Substitutions in a minibinder against a Bacillaceae Mrr domain protein

Target, a type IV restriction endonuclease Mrr domain-containing protein from Bacillaceae, or possibly one domain of it: MYYKEREWRVITRYFKFVATFSGQEDWMMQELKDGRARFGWSGPGSDLRRIKEIPSSQRTSNEKVTWRYTQFLMKRLTVGDRLVIQLKRPLRQFLIAEVTGEYGSTDPEMDDFNHYVECRLLTNDYIRVASQMVSQQLRHHLSKRGQYYEIYNSDALDNLERIEKISREGGEEFEKLNQEGNAALFASQALEEELIKKTYERISQQWPSAHFESFVKELIESMAGVEVKKAGDSGKGWDLTIKILDPFDGSDLLDDIPVQCKNYQGNVRTEKPIEDLIRCSRNSKSNYAYLFIMGDISQSFEDCFKMRMEETKQELGRDIEWRMIGQEDIAKLYLKKLNALT

Starting binder, 93 residues: MTKEEKKKLAAKLESEIEDDTYELEDLKGLIKIMQEDLQFAMDNYINGNGITLKSVERNIKDLMKLIMKYLEAEMIVMKKIMKLKIIKEEIKS

The predicted pose of the binder on its target:
């Protein structure tokens, strides 16, 4: 028996922590320097310490959603945990912070981002995802969209521990290793992301609301296995309907699937698309519905989208499934139609 | 226990079961993420893109650990559901 294999180790947990507060990135960074890791879904009345004391059956819809999606701040995170923090800006960069205390909420309440956990930044500056010190597995993890979760991948965890040590030591070694070592790979991804962004901005400008339905119709007609039926009924909540064809014999596999088309400039600040989907599900025989939407979609909009879908399932007693196709996805589909993406 | 103490315990268990069910949903999400990580590792190993067989084996072990966590969490939820059933029957009598 080998005695050195009996040593006990403290296993450091790392959590992906994406905090997208568009236009407030400097404030978010200052809060991190002041020892607070801020998180959204935290408008007025969101203090988890209050909601915790309300029996689950007595919580309002807002309290249930807040509790479901942010309780991790109070119930999962403990002192010594690490947050791998990505802000909306700068792109392709991240920070590491250590949790140093318990959940808190700002008083008096702000309009959003009242939730925080006490922390200490372990990184003096942003770490580039394309840098030499970031492994393939960690880059893969960090390239996934808008999630918070505990990172279980051992290769990613080993890399994060090494990055934390390098960043804590800082100085000239950190600056050297933080340079882009795989620039060709990430230059291609950066160019693709810029192309996608320029594409959806142009789509939004060239096909305003009155014409956006026609753009989506043509886009869907370019896809294999999908057929657009005639324009829908906006009073019932859809702009067009589609069918899915059996790829083997061309017969109809799914029919009369309603599609909503919305073109917003900038941030989507209304629940109207979701309200229209609810009306759509009440009026349609289909359990499926698609929302094609241009505009900047917040985490809170996505969460409301999911919550209202679940409520509609319960209301109708049907397995309702809504699918949101956002501006990046629309741009990718358009670029594929042009053979401009692989 | 008094009838009122049993009602308090039942309400507490109901809240715990709801939260534990959310944890099961979250673990399912993590299993999906780890399965995607494993697929990424296997693809790059096969194509000779800097990932070793040892790394693929570690990803498999990581996925199995998450599956075991899910099974443990599921058993805990089931035990609480059974305890709640018993307490609710005792309140009726």
């Amino acid at each position: 028996m080998y005695y050195k294999e009996r040593e006990w180790r403290v296993i450091t947990r790392y959590f992906k922590f994406v905090a997208t507060f568009s236009g407030q990135e400097d404030w978010m960074m200052q809060e991190l320097k002041d020892g607070r890791a801020r998180f959204g879904w935290s408008g007025p009345g969101s203090d988890l310490r209050r909601i915790k004391e309300i029996p689950s059956s007595q919580r309002t819809s807002n309290e249930k959603v807040t509790w479901r999606y942010t309780q991790f701040l109070m119930k999962r995170l403990t002192v010594g945990d690490r947050l791998v923090i990505q802000l909306k800006r700068p792109l392709r960069q991240f920070l590491i912070a250590e949790v140093t205390g318990e959940y808190g909420s700002t008083d008096p309440e702000m309009d959003d981002f009242n939730h925080y956990v006490e922390c200490r930044l372990l990184t003096n500056d942003y770490i580039r995802v394309a840098s030499q010190m970031v492994s393939q597995q960690l880059r893969h993890h960090l390239s996934k969209r808008g999630q918070y979760y505990e990172i279980y991948n051992s290769d990613a965890l080993d890399n994060l521990e090494r990055i934390e040590k390098i960043s804590r030591e800082g100085g000239e070694e950190f600056e050297k290793l933080n340079q882009e070592g795989n620039a060709a790979l990430f230059a291609s991804q950066a160019l693709e992301e810029e192309l996608i962004k320029k594409t959806y901005e142009r789509i939004s400008q060239q096909w305003p609301s009155a014409h956006f339905e026609s753009f989506v119709k043509e886009l869907i007609e370019s896809m294999a296995g999908v057929e657009v039926k005639k324009a829908g009924d906006s009073g019932k909540g859809w702009d067009l309907t589609i069918k899915i064809l059996d790829p083997f014999d061309g017969s109809d596999l799914l029919d009369d699937i309603p599609v909503q088309c919305k073109n917003y400039q900038g941030n989507v600040r209304t629940e109207k698309p979701i309200e229209d989907l609810i009306r759509c599900s009440r009026n349609s025989k289909s359990n499926y519905a698609y929302l094609f939407i241009m505009g900047d979609i917040s985490q809170s909009f996505e969460d409301c989208f999911k919550m209202r879908m679940e409520e509609t399932k319960q209301e109708l007693g049907r397995d309702i499934e809504w699918r949101m196709i956002g501006q990046e996805d629309i741009a990718k589909l358009y670029l594929k139609k042009l053979n401009a993406l692989t | 226990m008094t009838k009122e103490e049993k009602k308090k315990l039942a309400a507490k268990l109901e809240s715990e079961i709801e939260d534990d069910t959310y944890e099961l949903e979250d673990l399912k999400g993590l299993i999906k993420i780890m399965q995607e990580d494993l697929q990424f590792a296997m693809d790059n190993y096969i194509n000779g893109n800097g990932i070793t067989l040892k790394s693929v084996e570690r990803n498999i072990k990581d996925l199995m650990k998450l599956i075991m966590k899910y099974l443990e969490a599921e058993m805990i939820v089931m035990k609480k559901i059974m305890k709640l059933k018993i307490i609710k029957e005792e309140i009726k009598s």

The binder meets the site with two helices and the loop between them. Its first helix runs past the target's Ser56, Trp67, Arg68 and Lys75, then Tyr149 and Lys144, and reaches Gln136, Gln137, His140 and His141. Its second helix faces the target stretch from Tyr152 to Asp158. All structures and effects on binding come from prediction, so they are plausible estimates and not measurements. Each mutant is made from the best design so far, initially the starting binder, and compared with it.

1. With isoleucine in place of Phe40 and glutamate in place of Asp62, the mutant is a much poorer predicted binder and is set aside. In the starting design, Phe40 on the first helix rests against the target's Gln136, Gln137 and His140, while Asp62 on the second hydrogen-bonds to target Ser154, backbone included. The mutant has no reliable pose. Losing a flat ring or lengthening a well-placed acid could each be responsible.

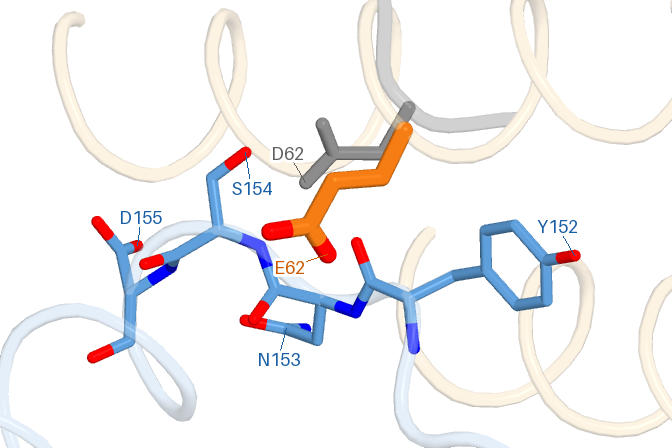
Glutamate in place of Asp62, laid onto the earlier pose near target Tyr152, Asn153, Ser154 and Asp155, with the old side chain gray, the new one orange and target residues blue. Throughout, dashed lines are the polar contacts of just the one model drawn; the text counts only contacts that most of the models share.

2. Threonine in place of Ser55, on the second helix, leaves computed binding about the same and is not kept. Serine hydrogen-bonds to target Asp155, whereas threonine packs against Asp155 and Gln137. The pose shifts, and binder Asn59 loses its bond to Asp155 and Phe40 its contact with Gln137. The new packing may roughly offset these losses.

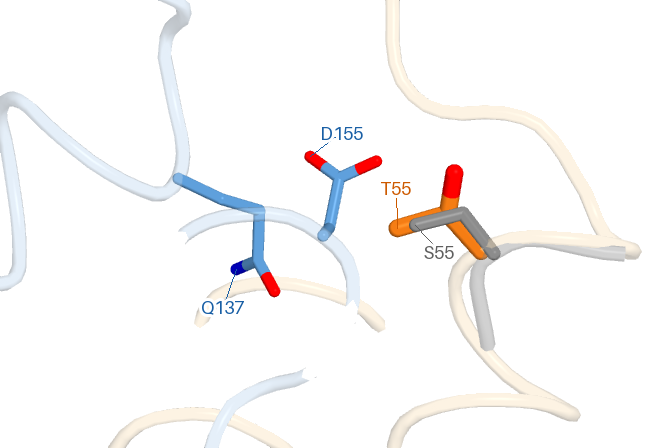
Threonine in place of Ser55 beside target Gln137 and Asp155, with the old binder laid onto the new pose.

3. Computed binding goes down with glutamate in place of Ile33, and the substitution is dropped. Isoleucine, on the first helix, lies against the target's Lys144 and Tyr149. Glutamate might in principle pair with the lysine, but no dependable pose emerges. This patch probably prefers a nonpolar group against the tyrosine ring and the lysine's carbon chain.

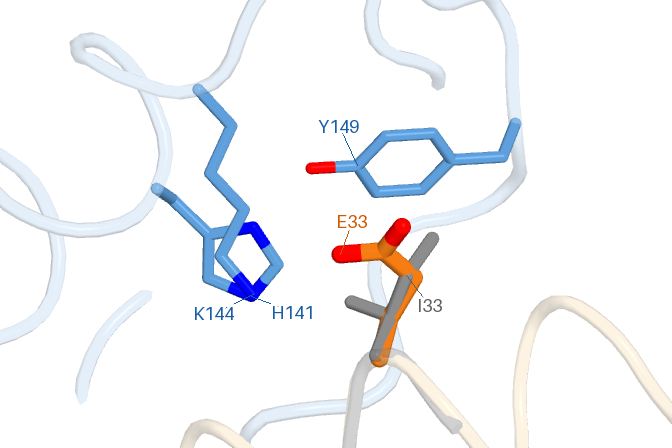
Glutamate in place of Ile33, laid onto the earlier pose near target His141, Lys144 and Tyr149.

4. Asparagine in place of Glu14, together with glutamine in place of Asp19, makes predicted affinity fall sharply, so neither is kept. On the first helix, Glu14 only grazes target Ser56, but Asp19 hydrogen-bonds to target Trp67 and forms a salt bridge with Lys75. The mutant cannot be placed with confidence. Neutral glutamine cannot make that salt bridge, which is the likelier cause, although the substitutions are not tested separately.

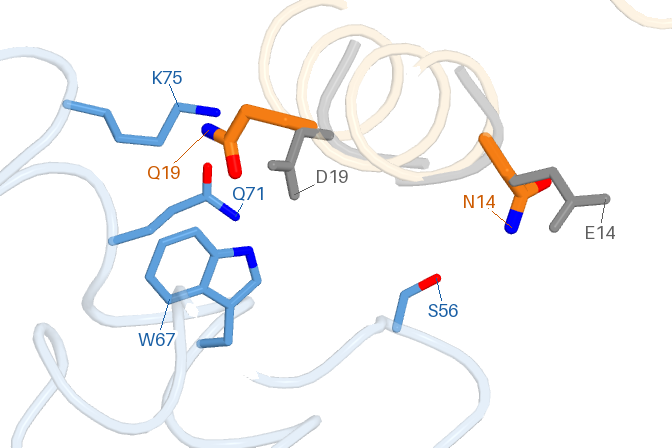
Asparagine in place of Glu14 and glutamine in place of Asp19, laid onto the earlier pose near target Ser56, Trp67, Gln71 and Lys75.

5. The mutant with valine in place of Leu30 and alanine in place of Leu66 is expected to be a weaker binder and goes no further. The leucines, one on each helix, both touch target Tyr152, and Leu30 also touches Tyr149. The mutant's pose is uncertain. The shorter side chains may fail to reach these rings, but the loss cannot be assigned to either alone.

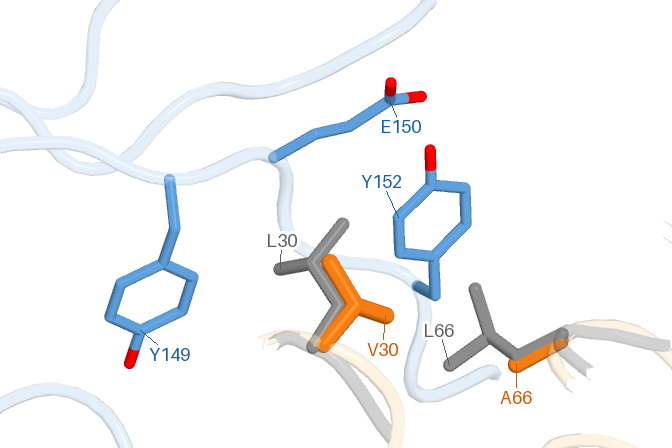
Valine in place of Leu30 and alanine in place of Leu66, with target Tyr149, Glu150 and Tyr152.

6. With histidine in place of Gly29 and glutamate in place of Leu30, the modelled interface improves, and this becomes the best design so far. Glycine has no steady contact, whereas histidine hydrogen-bonds to the backbone of target Arg145 and packs on Tyr149. Glutamate keeps leucine's contacts with the target's Tyr149 and Tyr152, and adds a salt bridge to Arg76 and a hydrogen bond to the backbone of Glu150. In the shifted pose, binder Asp26 bonds to target Tyr148, while Asp37 loses its salt bridge to Lys144. Glutamate appears to combine reach with a useful charge, though the credit belongs to the pair.

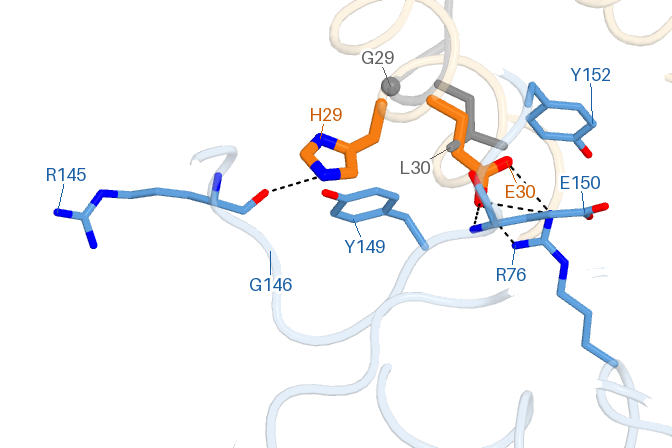
Histidine in place of Gly29 and glutamate in place of Leu30, with target Arg76, Arg145, Gly146, Tyr149, Glu150 and Tyr152.

7. Leucine in place of Phe40 gives a far poorer predicted binder, which is discarded. The phenylalanine ring spans the target's Gln136, Gln137 and His140, and without it no convincing pose is found. Since this substitution is made alone, it suggests that being hydrophobic is not enough here and that the ring's breadth matters.

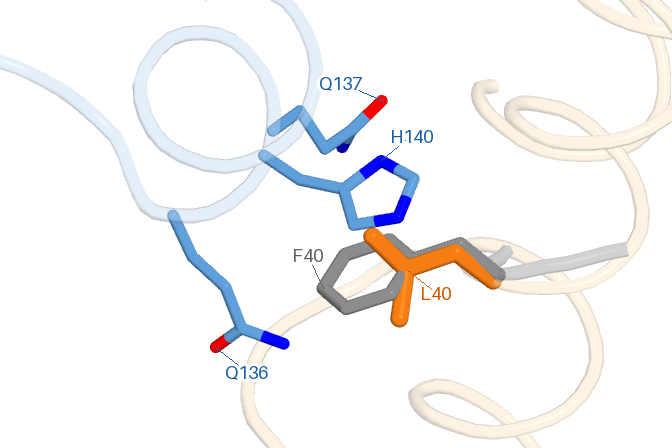
Leucine in place of Phe40, laid onto the earlier pose near target Gln136, Gln137 and His140.

8. Predicted affinity rises with lysine in place of both Met42 and Ile46, and the pair is carried forward. Neither position, late in the first helix, contacts the target steadily before or after. The pose shifts, with binder Asp37 now packing on target His141 and binder Lys69 on Tyr152. Lysine generally suits an exposed helix surface better than a hydrophobic residue does, but any benefit here seems indirect.

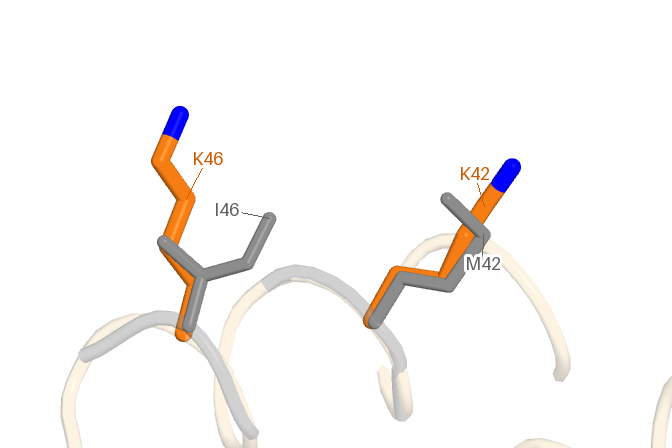
Lysine in place of Met42 and Ile46, with no target residue close enough to draw.

9. Lysine in place of Glu74 is expected to make a stronger binder and joins the best design so far. Neither side chain at this second-helix position has a lasting contact with the target. The substitution reverses a charge, but the contacts do not explain the gain.

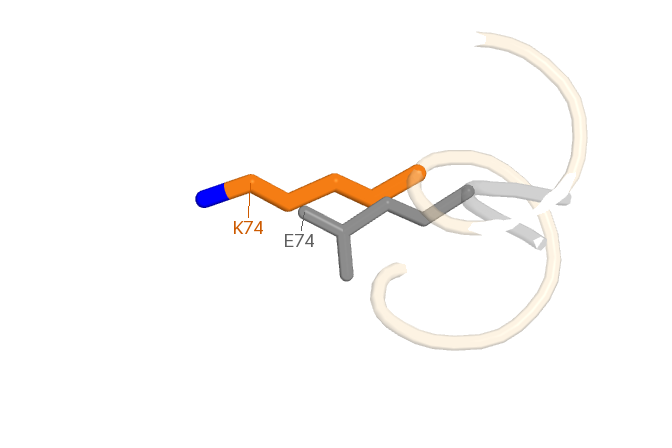
Lysine in place of Glu74, with no target residue within drawing range.

10. With arginine in place of Asp37, the modelled interface deteriorates severely, and aspartate is retained. Asp37, on the first helix, hydrogen-bonds to the target's His141 and Asn153, while arginine finds no steady partner. The binder moves: its Glu18 and Asp19 lose their bonds to the target's Ser56, Trp67 and Lys75, and its second helix meets the target's Glu194, Leu195 and Lys198. A long, positive side chain probably cannot fit where a short acid accepts hydrogen bonds close to target Lys144.

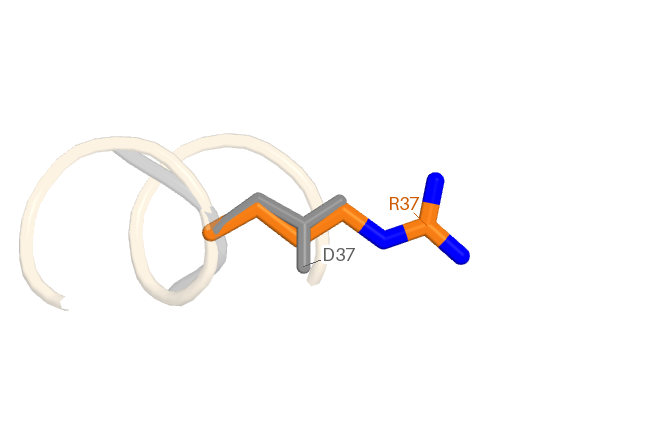
Arginine in place of Asp37, with the old binder laid onto the new pose and no target residue near enough to draw.

11. Computed binding goes down steeply with lysine in place of Ala41 and glutamine in place of Asn59, and both are rejected. Unlike alanine, the lysine reaches the target from the first helix, touching Gln137 and forming a salt bridge with Asp155. On the second helix, however, Asn59's hydrogen bond to target Asn153 gives way to only faint contact by glutamine. The pose shifts, and binder Ile51 in the loop leaves Gln137. The new salt bridge evidently does not compensate, and either longer side chain might crowd this polar patch.

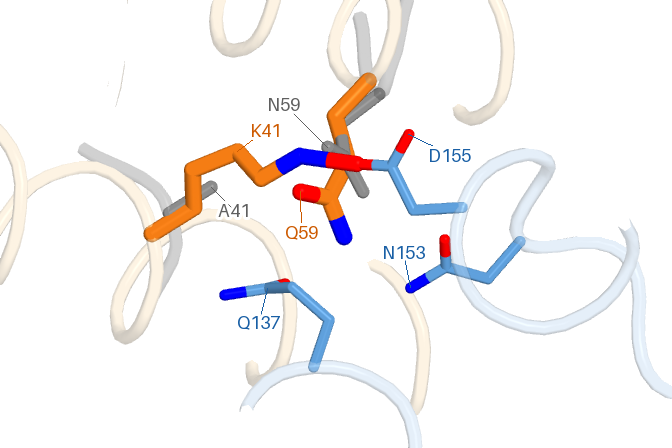
Lysine in place of Ala41 and glutamine in place of Asn59, with target Gln137, Asn153 and Asp155.

12. Leucine in place of Phe40, now in a binder carrying Lys42, Lys46 and Lys74, makes predicted affinity fall and is not adopted. This time a pose is obtained, in which leucine touches target His140 but misses Gln136 and Gln137. Binder Asp37 gains packing on target Asn153, but Ile51 loses Gln137 and Ser55 loses its bond to Asp155. The ring may therefore also help hold neighbouring contacts in position.

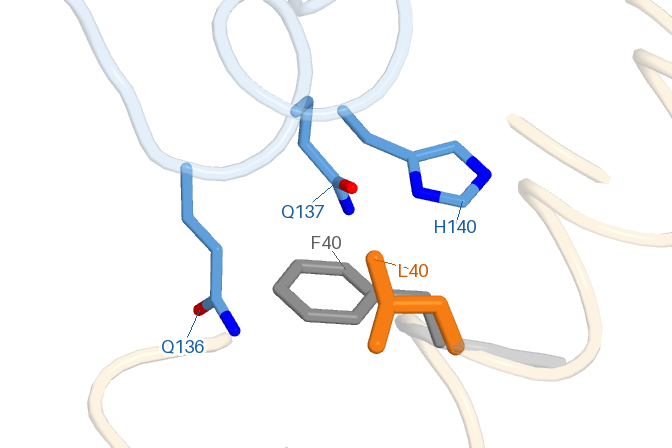
Leucine in place of Phe40 beside target Gln136, Gln137 and His140, with the old binder laid onto the new pose.

13. The mutant with phenylalanine in place of Leu66 is expected to be a much weaker binder, so leucine stays. Both side chains pack on target Tyr152. Binder Asp37 and Arg58 gain polar contacts, but His29, Glu30 and Met34 lose packing on the target's Tyr149, Glu150 and Asn153, respectively. The bulkier ring may disturb the fit of the neighbouring first helix.

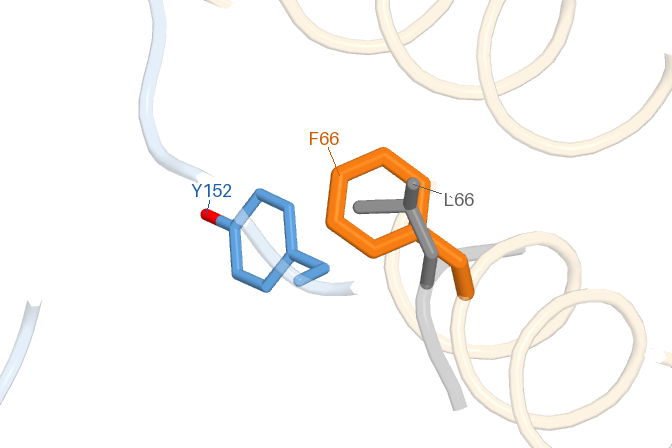
Phenylalanine in place of Leu66 beside target Tyr152.

14. Isoleucine in place of Glu72 gives a better predicted binder, which becomes the best design so far. This second-helix position makes no steady target contact with either residue. As the pose shifts, binder Asp26 regains its hydrogen bond and packing with target Tyr148, and Asn59 bonds to Gln137, while His29 loses its packing on Tyr149. The gain may come from this reseating, but the contacts do not show why isoleucine causes it.

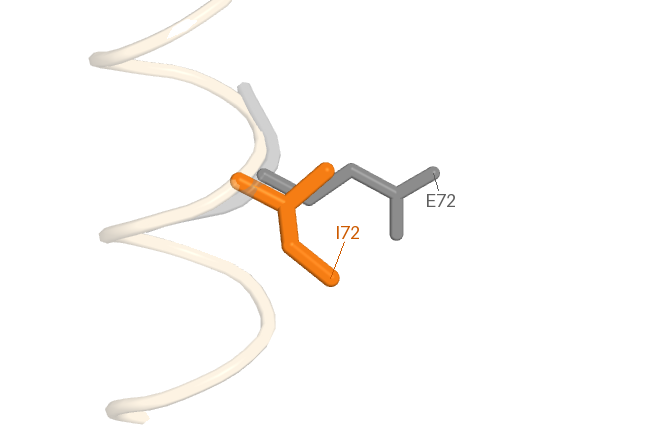
Isoleucine in place of Glu72, too far from the target for any of its residues to be drawn.

15. With tryptophan in place of Glu25, predicted affinity is essentially unchanged, and glutamate stays. At this first-helix position, a salt bridge to target Arg68 is exchanged for packing on the same arginine. Binder Asp19 and His29 also gain packing on the target's Lys75 and Tyr149. Arginine can pair with an acid or lie against an aromatic ring, and here the two seem comparable.

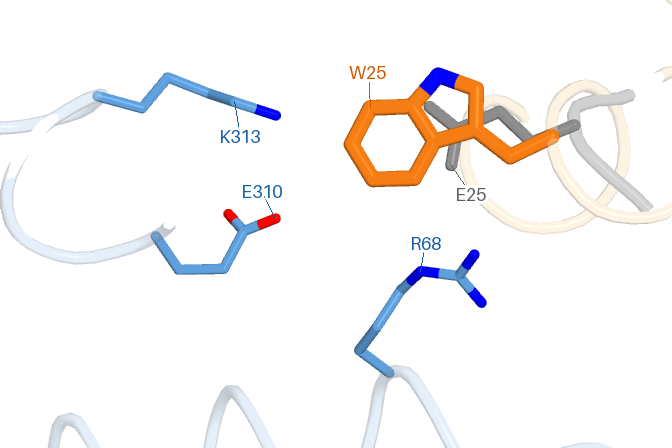
Tryptophan in place of Glu25, with target Arg68, Glu310 and Lys313.

16. Aspartate in place of Ile33, combined with serine in place of Asn59, makes the modelled interface deteriorate greatly, and neither is kept. Aspartate loses isoleucine's packing on target Tyr149 and scarcely reaches Lys144. Serine keeps the hydrogen bond to target Asn153 but not those to Gln137 and Asp155. Binder Asp26 and His29 lose their bonds to the target's Tyr148 and Arg145, and gains at Tyr152 and Lys144 do not make up the difference. Both substitutions may contribute, and the result agrees with the earlier loss from an acid at position 33.

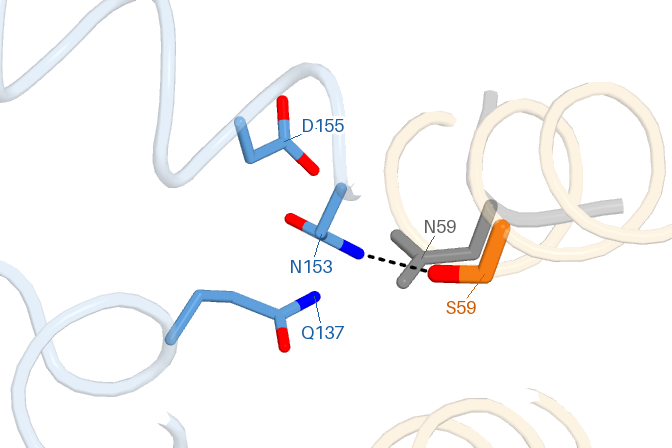
Serine in place of Asn59, with target Gln137, Asn153 and Asp155.

The best design overall is mutant 14, which carries His29, Glu30, Lys42, Lys46, Ile72 and Lys74. It is a far better predicted binder than the start, and its interface is modelled with confidence.

Final binder: MTKEEKKKLAAKLESEIEDDTYELEDLKHEIKIMQEDLQFAKDNYKNGNGITLKSVERNIKDLMKLIMKYLIAKMIVMKKIMKLKIIKEEIKS

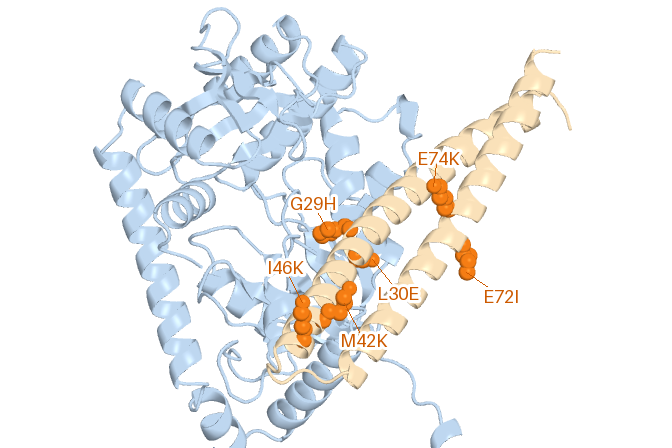
The whole final complex, with the target pale blue, the binder pale orange and side chains that differ from the start as orange spheres.

Against this target, the predictions favor a first helix that offers acids to a largely basic surface: binder Asp19 to target Lys75, Asp26 to Arg68, Glu30 to Arg76 and Glu36 to Lys144. Glu30 is favored together with His29, the pair also bonding to the target's backbone. Among these polar contacts, the binder does best with a nonpolar Ile33 on target Tyr149 and Lys144, a short acidic Asp37 at His141 and Asn153, and an aromatic Phe40 across Gln136, Gln137 and His140.

On the second helix, the predictions favor keeping Leu66 against target Tyr152. They also favor Asn59 and Asp62 as short hydrogen-bonding partners for target Asn153 to Asp155, although these are changed only in double mutants. Binder position 25 tolerates tryptophan and position 55 threonine, while the gains at 42, 46, 72 and 74 come without direct target contact. The substitutions to avoid, by these predictions, are an acid at 33, arginine at 37, an aliphatic residue at 40, phenylalanine at 66 and probably loss of the charge at 19.